One arginine stands out on the surface this binder has to cover. It sits in the middle of the site, and two of the binder's helices converge on it. The target is Regulator, a protein from Maritimibacter sp. 55A14, and the sequence shown may be only one of its domains. Everything here is computed: the structures are models, and every change in binding is a prediction that nobody has tested at the bench.

Target sequence: MGRGSFSDVATELRRSIESGEFQRFERLPPSRTLAENLGVARNTLRAALIQLEKEGLLETRPRSGTYVTSPDQEVVVLTAVEEATPLELIDARFALEPHICRLCVLHARREDFELLDSLCSKMETAICDPVTFAGADTTFHRALALATRNDLLIWLISQINIIQSLDKWTRMRHLTLDEQIIRQYNKQHRETLNALRSREPERAAVKMKEHLETARISLMRAEEDSVANRMMA

Starting binder, a 79-residue minibinder: MVTKDEVFDFLDSLDLSPDDLDEARDLLEDALDTKTVRAISAFNTAFYKALKRNASGGKAPVQYLEGMEQVLQFIAENQ

Computed backbone of the complex, before any changes:
Amino acid sequence: MGRGSFSDVATELRRSIESGEFQRFERLPPSRTLAENLGVARNTLRAALIQLEKEGLLETRPRSGTYVTSPDQEVVVLTAVEEATPLELIDARFALEPHICRLCVLHARREDFELLDSLCSKMETAICDPVTFAGADTTFHRALALATRNDLLIWLISQINIIQSLDKWTRMRHLTLDEQIIRQYNKQHRETLNALRSREPERAAVKMKEHLETARISLMRAEEDSVANRMMA
Amino acid sequence: MVTKDEVFDFLDSLDLSPDDLDEARDLLEDALDTKTVRAISAFNTAFYKALKRNASGGKAPVQYLEGMEQVLQFIAENQ
């Protein structure tokens, strides 16, 4: 019902946009037609359309009409990032990090190898210190991204690292980091660095995949134990 | 054991322009206080760009790695 105020009209139109009655990038009917369909005065509709345009739901293009904009993609992206599960994070790393290693063969310089070596050494002295190990491990993978000289890849890896620093990830990671797994990760880090120094792109990618698979298996084990512990209460 | 003061001391030790330092300090405060992905990511981007703009003879990668390691360690230790 109408729809005596522009606020009521804006609410109804907002609902239609959110429900998909008007699709993304769809051109709205001419304002005369739309006002008739809604049973409102044209001035009332115009005020509602102005409000929705201020909200970012509509865009008016001169001589072309009024269009539904993209949904609020910033909200969708932020929700996915903030709600990412540990297994979703490891899958994202599988999509990126083996190829980052291939690119490092092409772009890494002597100073990059020196940084990576120092990080491997730091991790090797941290077998009994999982907090120090975890920080240096994160920095090692970020240093690989830096060695590509690709600002987009560097940024993507930084987002993964930020999520890994949050409480839910930190708790799960500590459950996975015993002395045996740290020794295995240290071996895998060195195997990856050796392949990079030898300029072997596919070997470097394979060693990174093996490393990420070890992390995935360890994470799956920790999730199973966490569920079992809660069920025992 | 990374403290908030240690992270700010590291940031203040860098040779950033006054405008870049002011922006980075504000974003760092928000990141360390809220510990949200949005705030930490905003600091990360501003920090990386500031280091690249100051172009200190190739020191930017090391400074970036050291700075972000401290930030992320503070976040992990101070949930």

The arginine is the target's R142. In the starting model, the binder's N44 and Y64 hydrogen-bond to it, while L65 and M68 pack against it. N44 belongs to helix 3, which also places Y48 and K52 against the target's D151. The other three belong to helix 4, where E69 forms a salt bridge with the target's K122 and L72 packs near the target's I162. Each variant below is built on the running best, which at first is this starting design.

## L65D

The L65D form of the binder is predicted to grip the target much less tightly, so the starting design remains the running best. Leucine 65, on helix 4, packs on the target's L115, T139, R142, A143 and L146. Aspartate keeps only the packing on L146, and adds a salt bridge with R142 and a hydrogen bond from its own backbone to that arginine. The binder's N44 and Y64 both lose their hydrogen bonds to R142. Probably a small charged group is a poor replacement for a greasy one in a largely nonpolar pocket, even with an arginine at its edge.

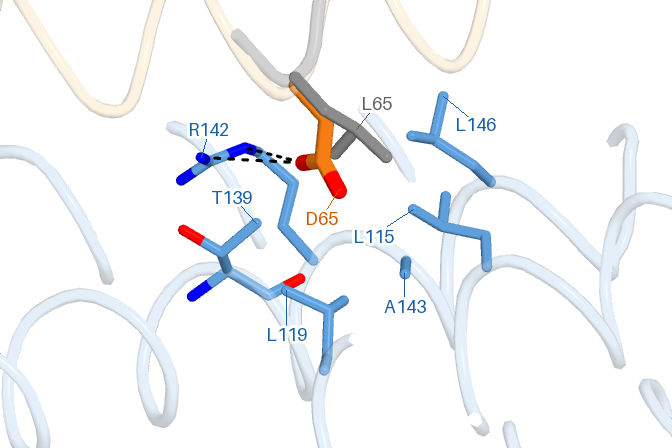
Close-up of L65D, with the old side chain in gray, the new one in orange and the target's L115, L119, T139, R142, A143 and L146 in blue. Only one of the repeated predictions is pictured each time, with dashes for its possible hydrogen bonds; the text follows the consensus of the predictions, so the two can differ.

## Y64L

The model suggests that Y64L leaves affinity for the target far lower than before, and the mutation is dropped. Tyrosine 64, next door on helix 4, hydrogen-bonds to the target's R142 and packs on R142 and L146. With leucine the prediction no longer settles on a trustworthy arrangement, so there are no new contacts worth reading. A likely factor is that leucine, though greasy enough for L146, has no hydroxyl to offer a hydrogen bond.

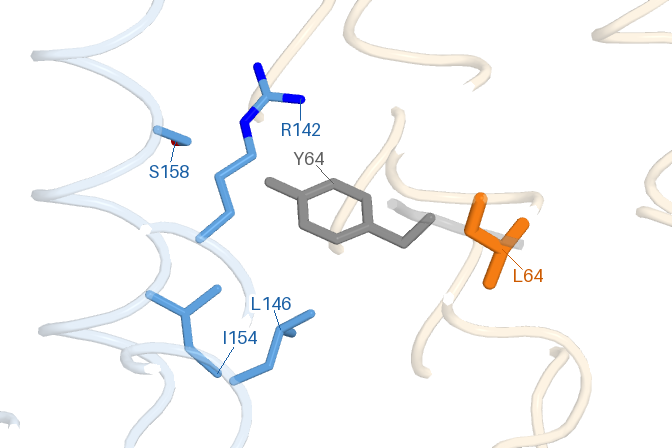
Close-up of Y64L with the target's R142, L146, I154 and S158.

## K4A/P61L

Versus the running best, the K4A/P61L variant is probably the weaker binder, and it is not kept. Lysine 4, on helix 1, has no lasting contact with the target, and neither does the alanine that replaces it. Proline 61, on helix 4, just grazes the target's L146, whereas leucine packs against it properly. The contacts therefore improve slightly while the prediction gets worse, and they don't explain why. Nor can the loss be assigned to either mutation.

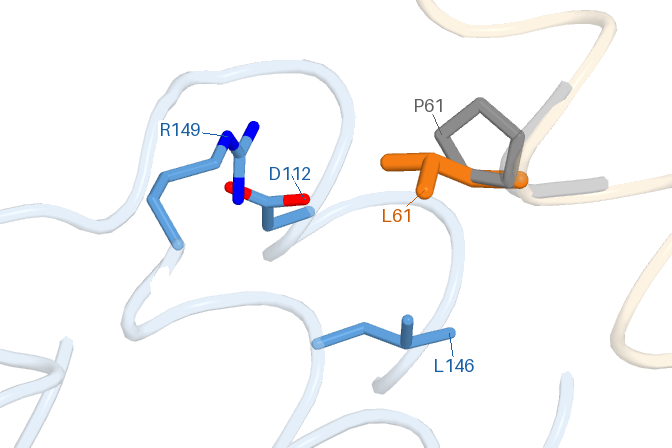
Close-up of P61L with the target's D112, L146 and R149.

## G58H

The G58H form of the binder is predicted to grip the target more tightly, and it becomes the running best. Position 58, on helix 4, makes no steady contact with the target as glycine or as histidine. The one visible gain is further along the helix, where the binder's E69 adds a hydrogen bond to the target's T139. How a change at 58 would bring that about is not clear from the contacts.

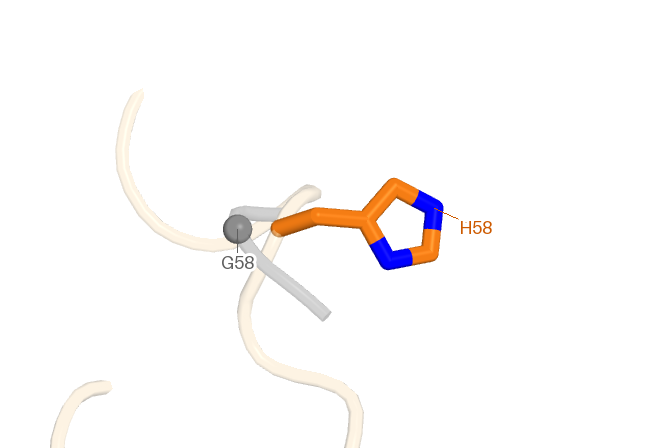
Close-up of G58H, where no target residue is close enough to be drawn.

## A76F/Q79N

The model suggests that A76F/Q79N leaves affinity for the target lower than before, so the G58H design stays in place. Alanine 76, near the end of helix 4, only brushes the target's S165 and T170. Phenylalanine packs on A134, R171, H174 and L175, and its backbone hydrogen-bonds to R171. Glutamine 79, in the loop that follows, uses its side chain to hydrogen-bond to the target's backbone at S165 and D167. Asparagine loses both bonds, perhaps because it is shorter. The binder's V37 and I40 gain packing on L166, but E69 loses T139 and I75 loses S165. The two mutations can't be separated here.

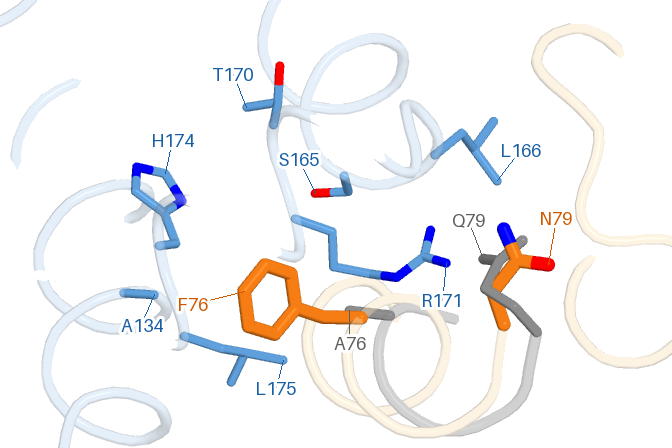
Close-up of A76F and Q79N with the target's A134, S165, L166, T170, R171, H174 and L175.

## I40L/L65G

Versus the running best, the I40L/L65G variant is probably a much weaker binder, and it goes no further. Position 40, on helix 3, packs on the target's I162 with either side chain. Glycine at 65 gives up every contact that leucine made there, and the whole binder shifts on the target. N44 trades its bonds to R142 and S158 for one to Q159, and T45 picks up W155. The emptied pocket at 65 is the likelier culprit, though this pair alone doesn't prove it.

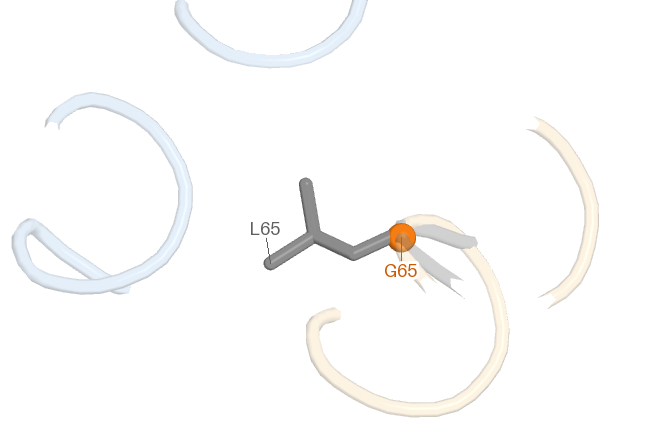
Close-up of L65G, with the old binder laid onto the new pose and no target residue close enough to be drawn.

## R38E/Y48R

The R38E/Y48R form of the binder is predicted to grip the target less tightly, and the running best is unchanged. Both positions are on helix 3. Arginine 38 packs on the target's L78, and glutamate loses that contact. Tyrosine 48 hydrogen-bonds to D151 and packs on D151 and I154, while arginine makes a salt bridge with D151 and still packs on I154. The new charge pair looks favorable on paper, so the lost contact at 38 may matter more, but the two changes came together.

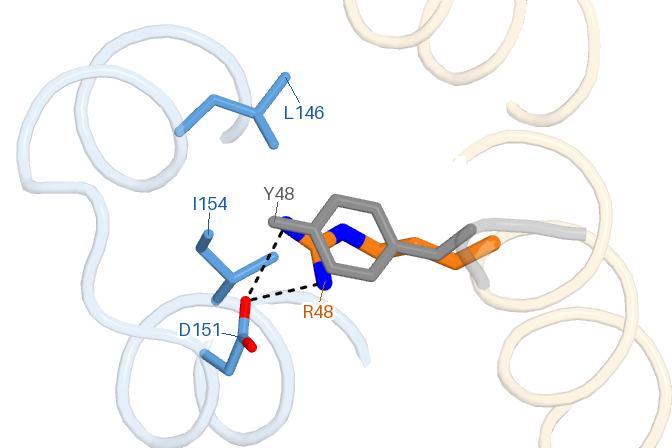
Close-up of Y48R with the target's L146, D151 and I154.

## K52L/Q73L

The model suggests that K52L/Q73L leaves affinity for the target lower than before, and neither mutation is retained. Lysine 52, at the far end of helix 3, forms a salt bridge with the target's D151. Leucine, having no charge, makes no steady contact, and neighboring Y48 loses its packing on D151. On helix 4, Q73 skims V131 and G135, and leucine packs on G135. That small nonpolar gain doesn't seem to pay for what is lost around D151.

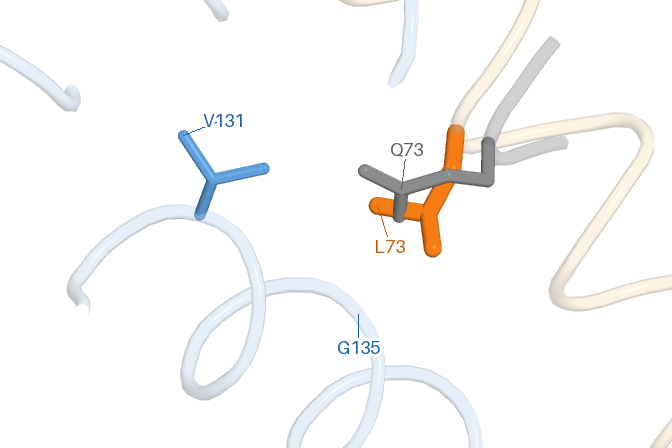
Close-up of Q73L with the target's V131 and G135.

## R38K/E69M

Versus the running best, the R38K/E69M variant is probably a far weaker binder, and the G58H design holds its place. Lysine at 38 packs on the target's L78 just as arginine does. The visible damage is at 69, on helix 4, where glutamate has a salt bridge with K122, a hydrogen bond to T139 and packing on G135. Methionine grazes all three. An uncharged side chain can't pair with K122, which makes E69M the likelier cause, though the pair doesn't isolate it.

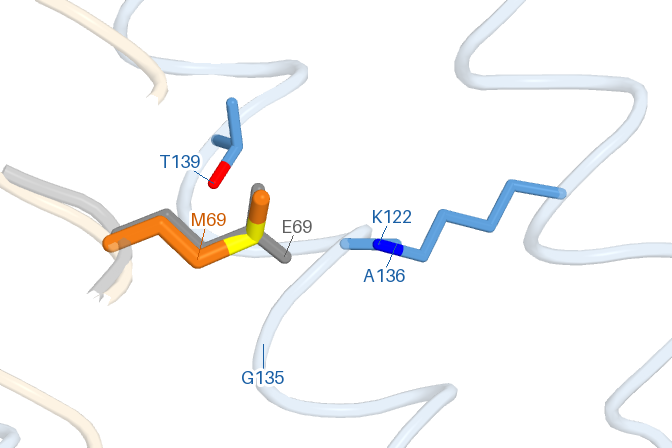
Close-up of E69M with the target's K122, G135, A136 and T139.

## T45D/L72H

The T45D/L72H form of the binder is predicted to grip the target more tightly, and both mutations are carried forward. Threonine 45, on helix 3, barely meets the target's W155, while aspartate hydrogen-bonds to it. Leucine 72, on helix 4, packs on N161, I162 and S165. Histidine gives up N161, keeps the other two and gains a hydrogen bond to R142. Polar side chains seem to suit both spots, but the share owed to each is unknown.

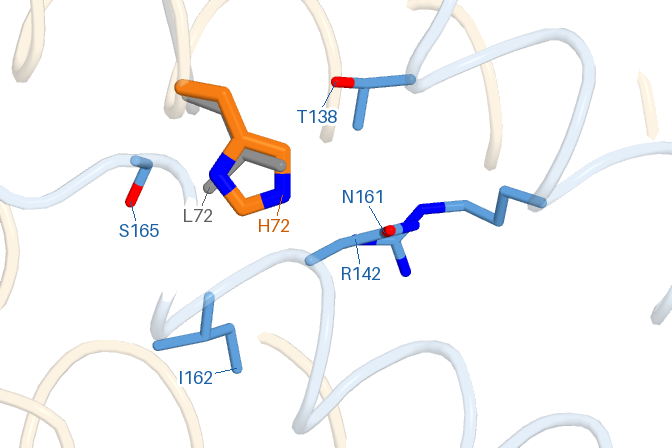
Close-up of L72H with the target's T138, R142, N161, I162 and S165.

## S41D

The model suggests that S41D leaves affinity for the target much lower than before, so the running best keeps its serine. Serine 41, on helix 3, hydrogen-bonds to the target's Q159. Aspartate keeps that bond and adds one to W155, but D45 loses its own bond to W155, and N44 loses both R142 and S158. One plausible reason is that a second negative charge, a helical turn from the binder's D45, upsets this stretch of helix.

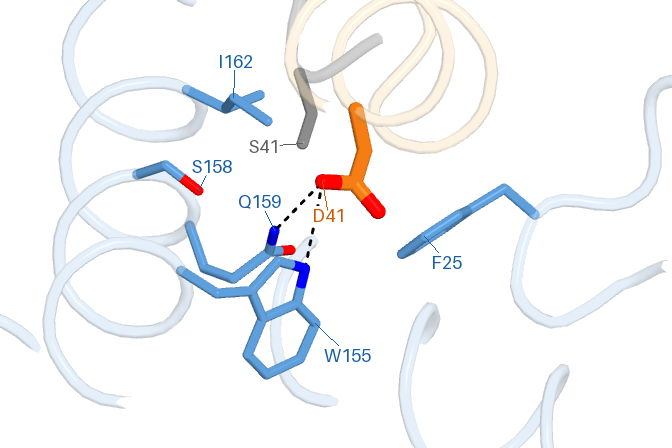
Close-up of S41D with the target's F25, W155, S158, Q159 and I162.

## I40L

Versus the running best, the I40L variant is probably an equally good binder, and the isoleucine stays. Either side chain at 40 packs on the target's I162, as expected for two greasy groups of the same size. This also makes I40L an unlikely cause of the large loss seen when it was paired with L65G.

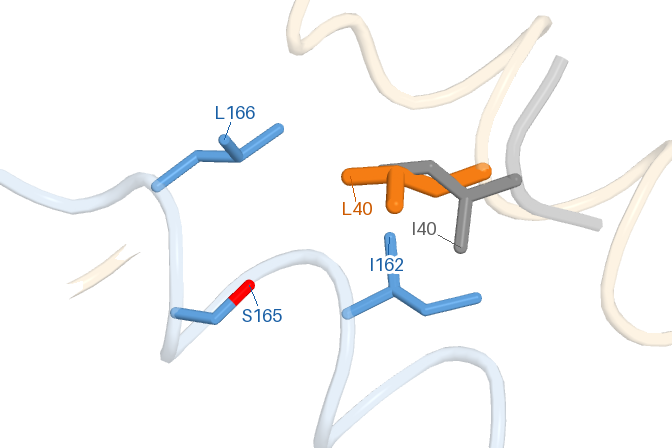
Close-up of I40L with the target's I162, S165 and L166.

## P61S/H72E

The P61S/H72E form of the binder is predicted to grip the target more tightly, and it becomes the running best. Serine at 61 only grazes the target's L146, as proline did. At 72, histidine's hydrogen bond to R142 gives way to a salt bridge from glutamate, which packs on N161 and S165 rather than I162 and S165. N44 loses its bond to R142, while H58 now packs on E111 and L115. A negative charge facing R142 is the natural explanation, although P61S isn't tested separately.

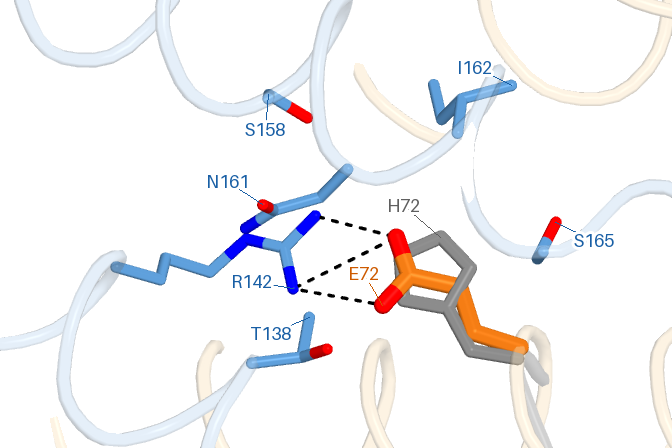
Close-up of H72E with the target's T138, R142, S158, N161, I162 and S165.

## K52Y/E77Y

The model suggests that K52Y/E77Y leaves affinity for the target where it was, so the running best is not replaced. Tyrosine at 52 loses the salt bridge with the target's D151 and just touches L146. At 77, late in helix 4, glutamate packs on V131. Tyrosine does too, adding packing on T170 and H174 and a hydrogen bond to H174. The gain at 77 may offset the loss at 52.

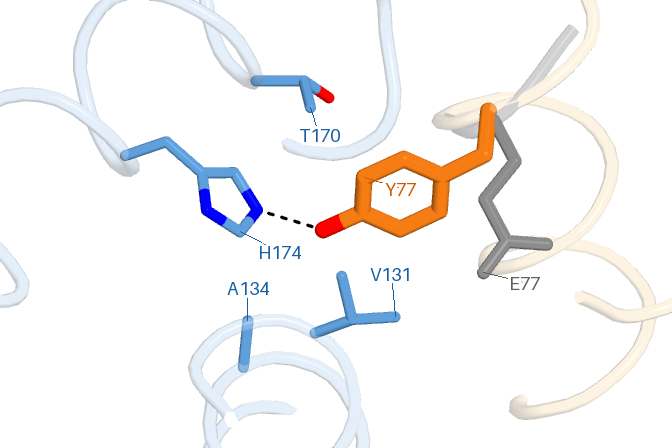
Close-up of E77Y, with the old binder laid onto the new pose and the target's V131, A134, T170 and H174.

## S61R

Versus the running best, the S61R variant is probably an equally good binder, and serine stays at 61. Arginine forms salt bridges with the target's E111 and D112 and packs on L146, but it also lies close to R149. Repulsion between the two arginines may cancel much of the attraction.

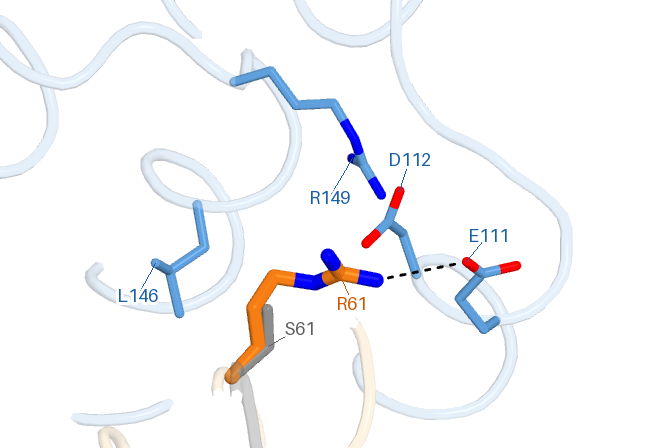
Close-up of S61R with the target's E111, D112, L146 and R149.

## E69D/Q73P

The E69D/Q73P form of the binder is predicted to grip the target less tightly, and it is set aside. Aspartate at 69 keeps the salt bridge with the target's K122 and the hydrogen bond to T139, but loses the packing on G135. Proline at 73 loses glutamine's light touch on V131, and H58 no longer packs on L115. Proline is generally unwelcome inside a helix, which may contribute, but the pair leaves the blame unassigned.

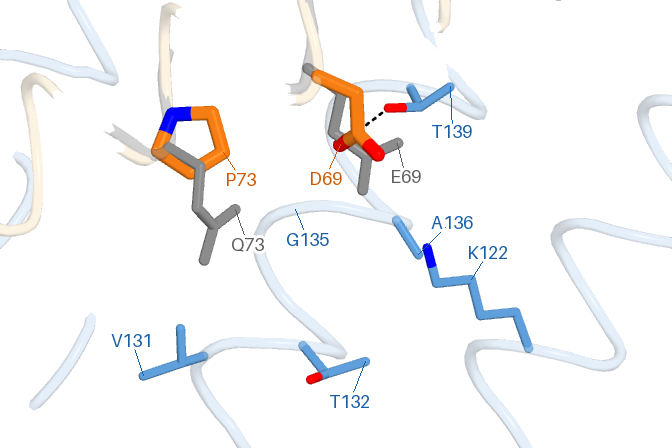
Close-up of E69D and Q73P with the target's K122, V131, T132, G135, A136 and T139.

## S61F

The model suggests that S61F leaves affinity for the target where it was, and the running best stands. Phenylalanine packs on the target's L146 and R149, where serine made only slight contact. The contacts don't show why this extra packing brings no predicted benefit.

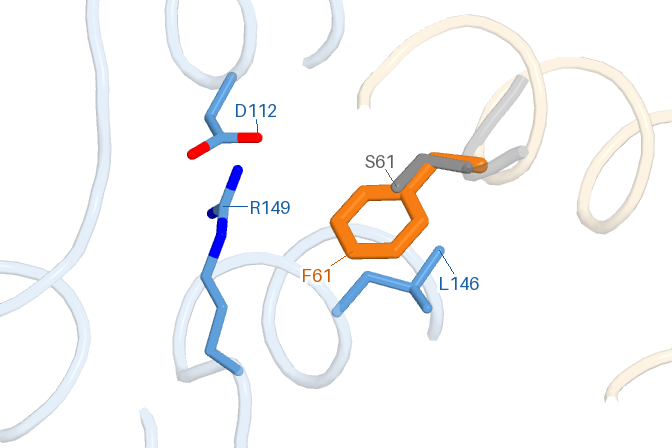
Close-up of S61F with the target's D112, L146 and R149.

## The design that comes out ahead

The overall best is the P61S/H72E variant, which differs from the starting design by G58H/T45D/P61S/L72E and is predicted to bind far more strongly.

Final binder: MVTKDEVFDFLDSLDLSPDDLDEARDLLEDALDTKTVRAISAFNDAFYKALKRNASGHKASVQYLEGMEQVEQFIAENQ

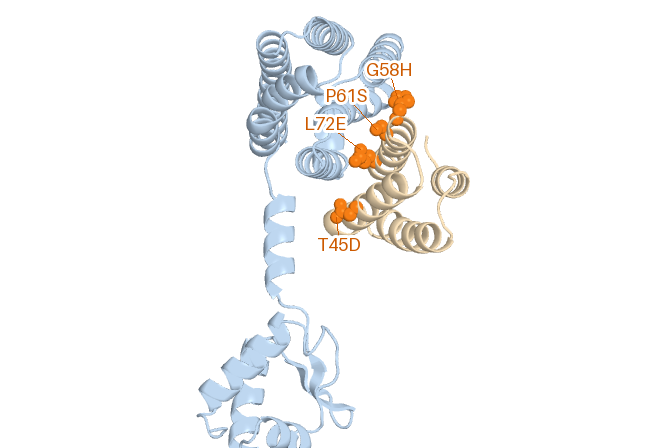
The whole final complex, with the target in pale blue, the binder in pale orange and the side chains that differ from the start as orange spheres.

## What this target wants from a binder

The predictions favor a binder that surrounds the target's R142 with mixed chemistry. Position 65 needs a large greasy side chain: aspartate alone is costly, and glycine is part of another large loss. Position 64 favors tyrosine over leucine. At 72, polar side chains that reach R142 accompany both later gains, and glutamate, with its negative charge, looks best, though each change there came with another.

Around that center, position 69 seems to need an acid to pair with the target's K122, and glutamate is the safer choice over aspartate. On helix 3, position 40 takes isoleucine or leucine equally well against I162. Position 41 should stay a small, uncharged serine, while aspartate at 45 appears to help through W155. Tyrosine 48 and lysine 52 both engage D151, but their importance is less certain, since losing the lysine is tolerated in one pairing and not in another. Glutamine at 79 is worth keeping for its bonds to the target's backbone, with the same caution.

Histidine at 58 is favored for reasons the contacts leave open. Position 61 is forgiving: in the later background, serine, arginine and phenylalanine come out level. The main things to avoid are a charge or a gap at 65, an added acid at 41, and loss of the acid at 69. New contacts at the rim, as at 61 and 76, are no guarantee of tighter predicted binding.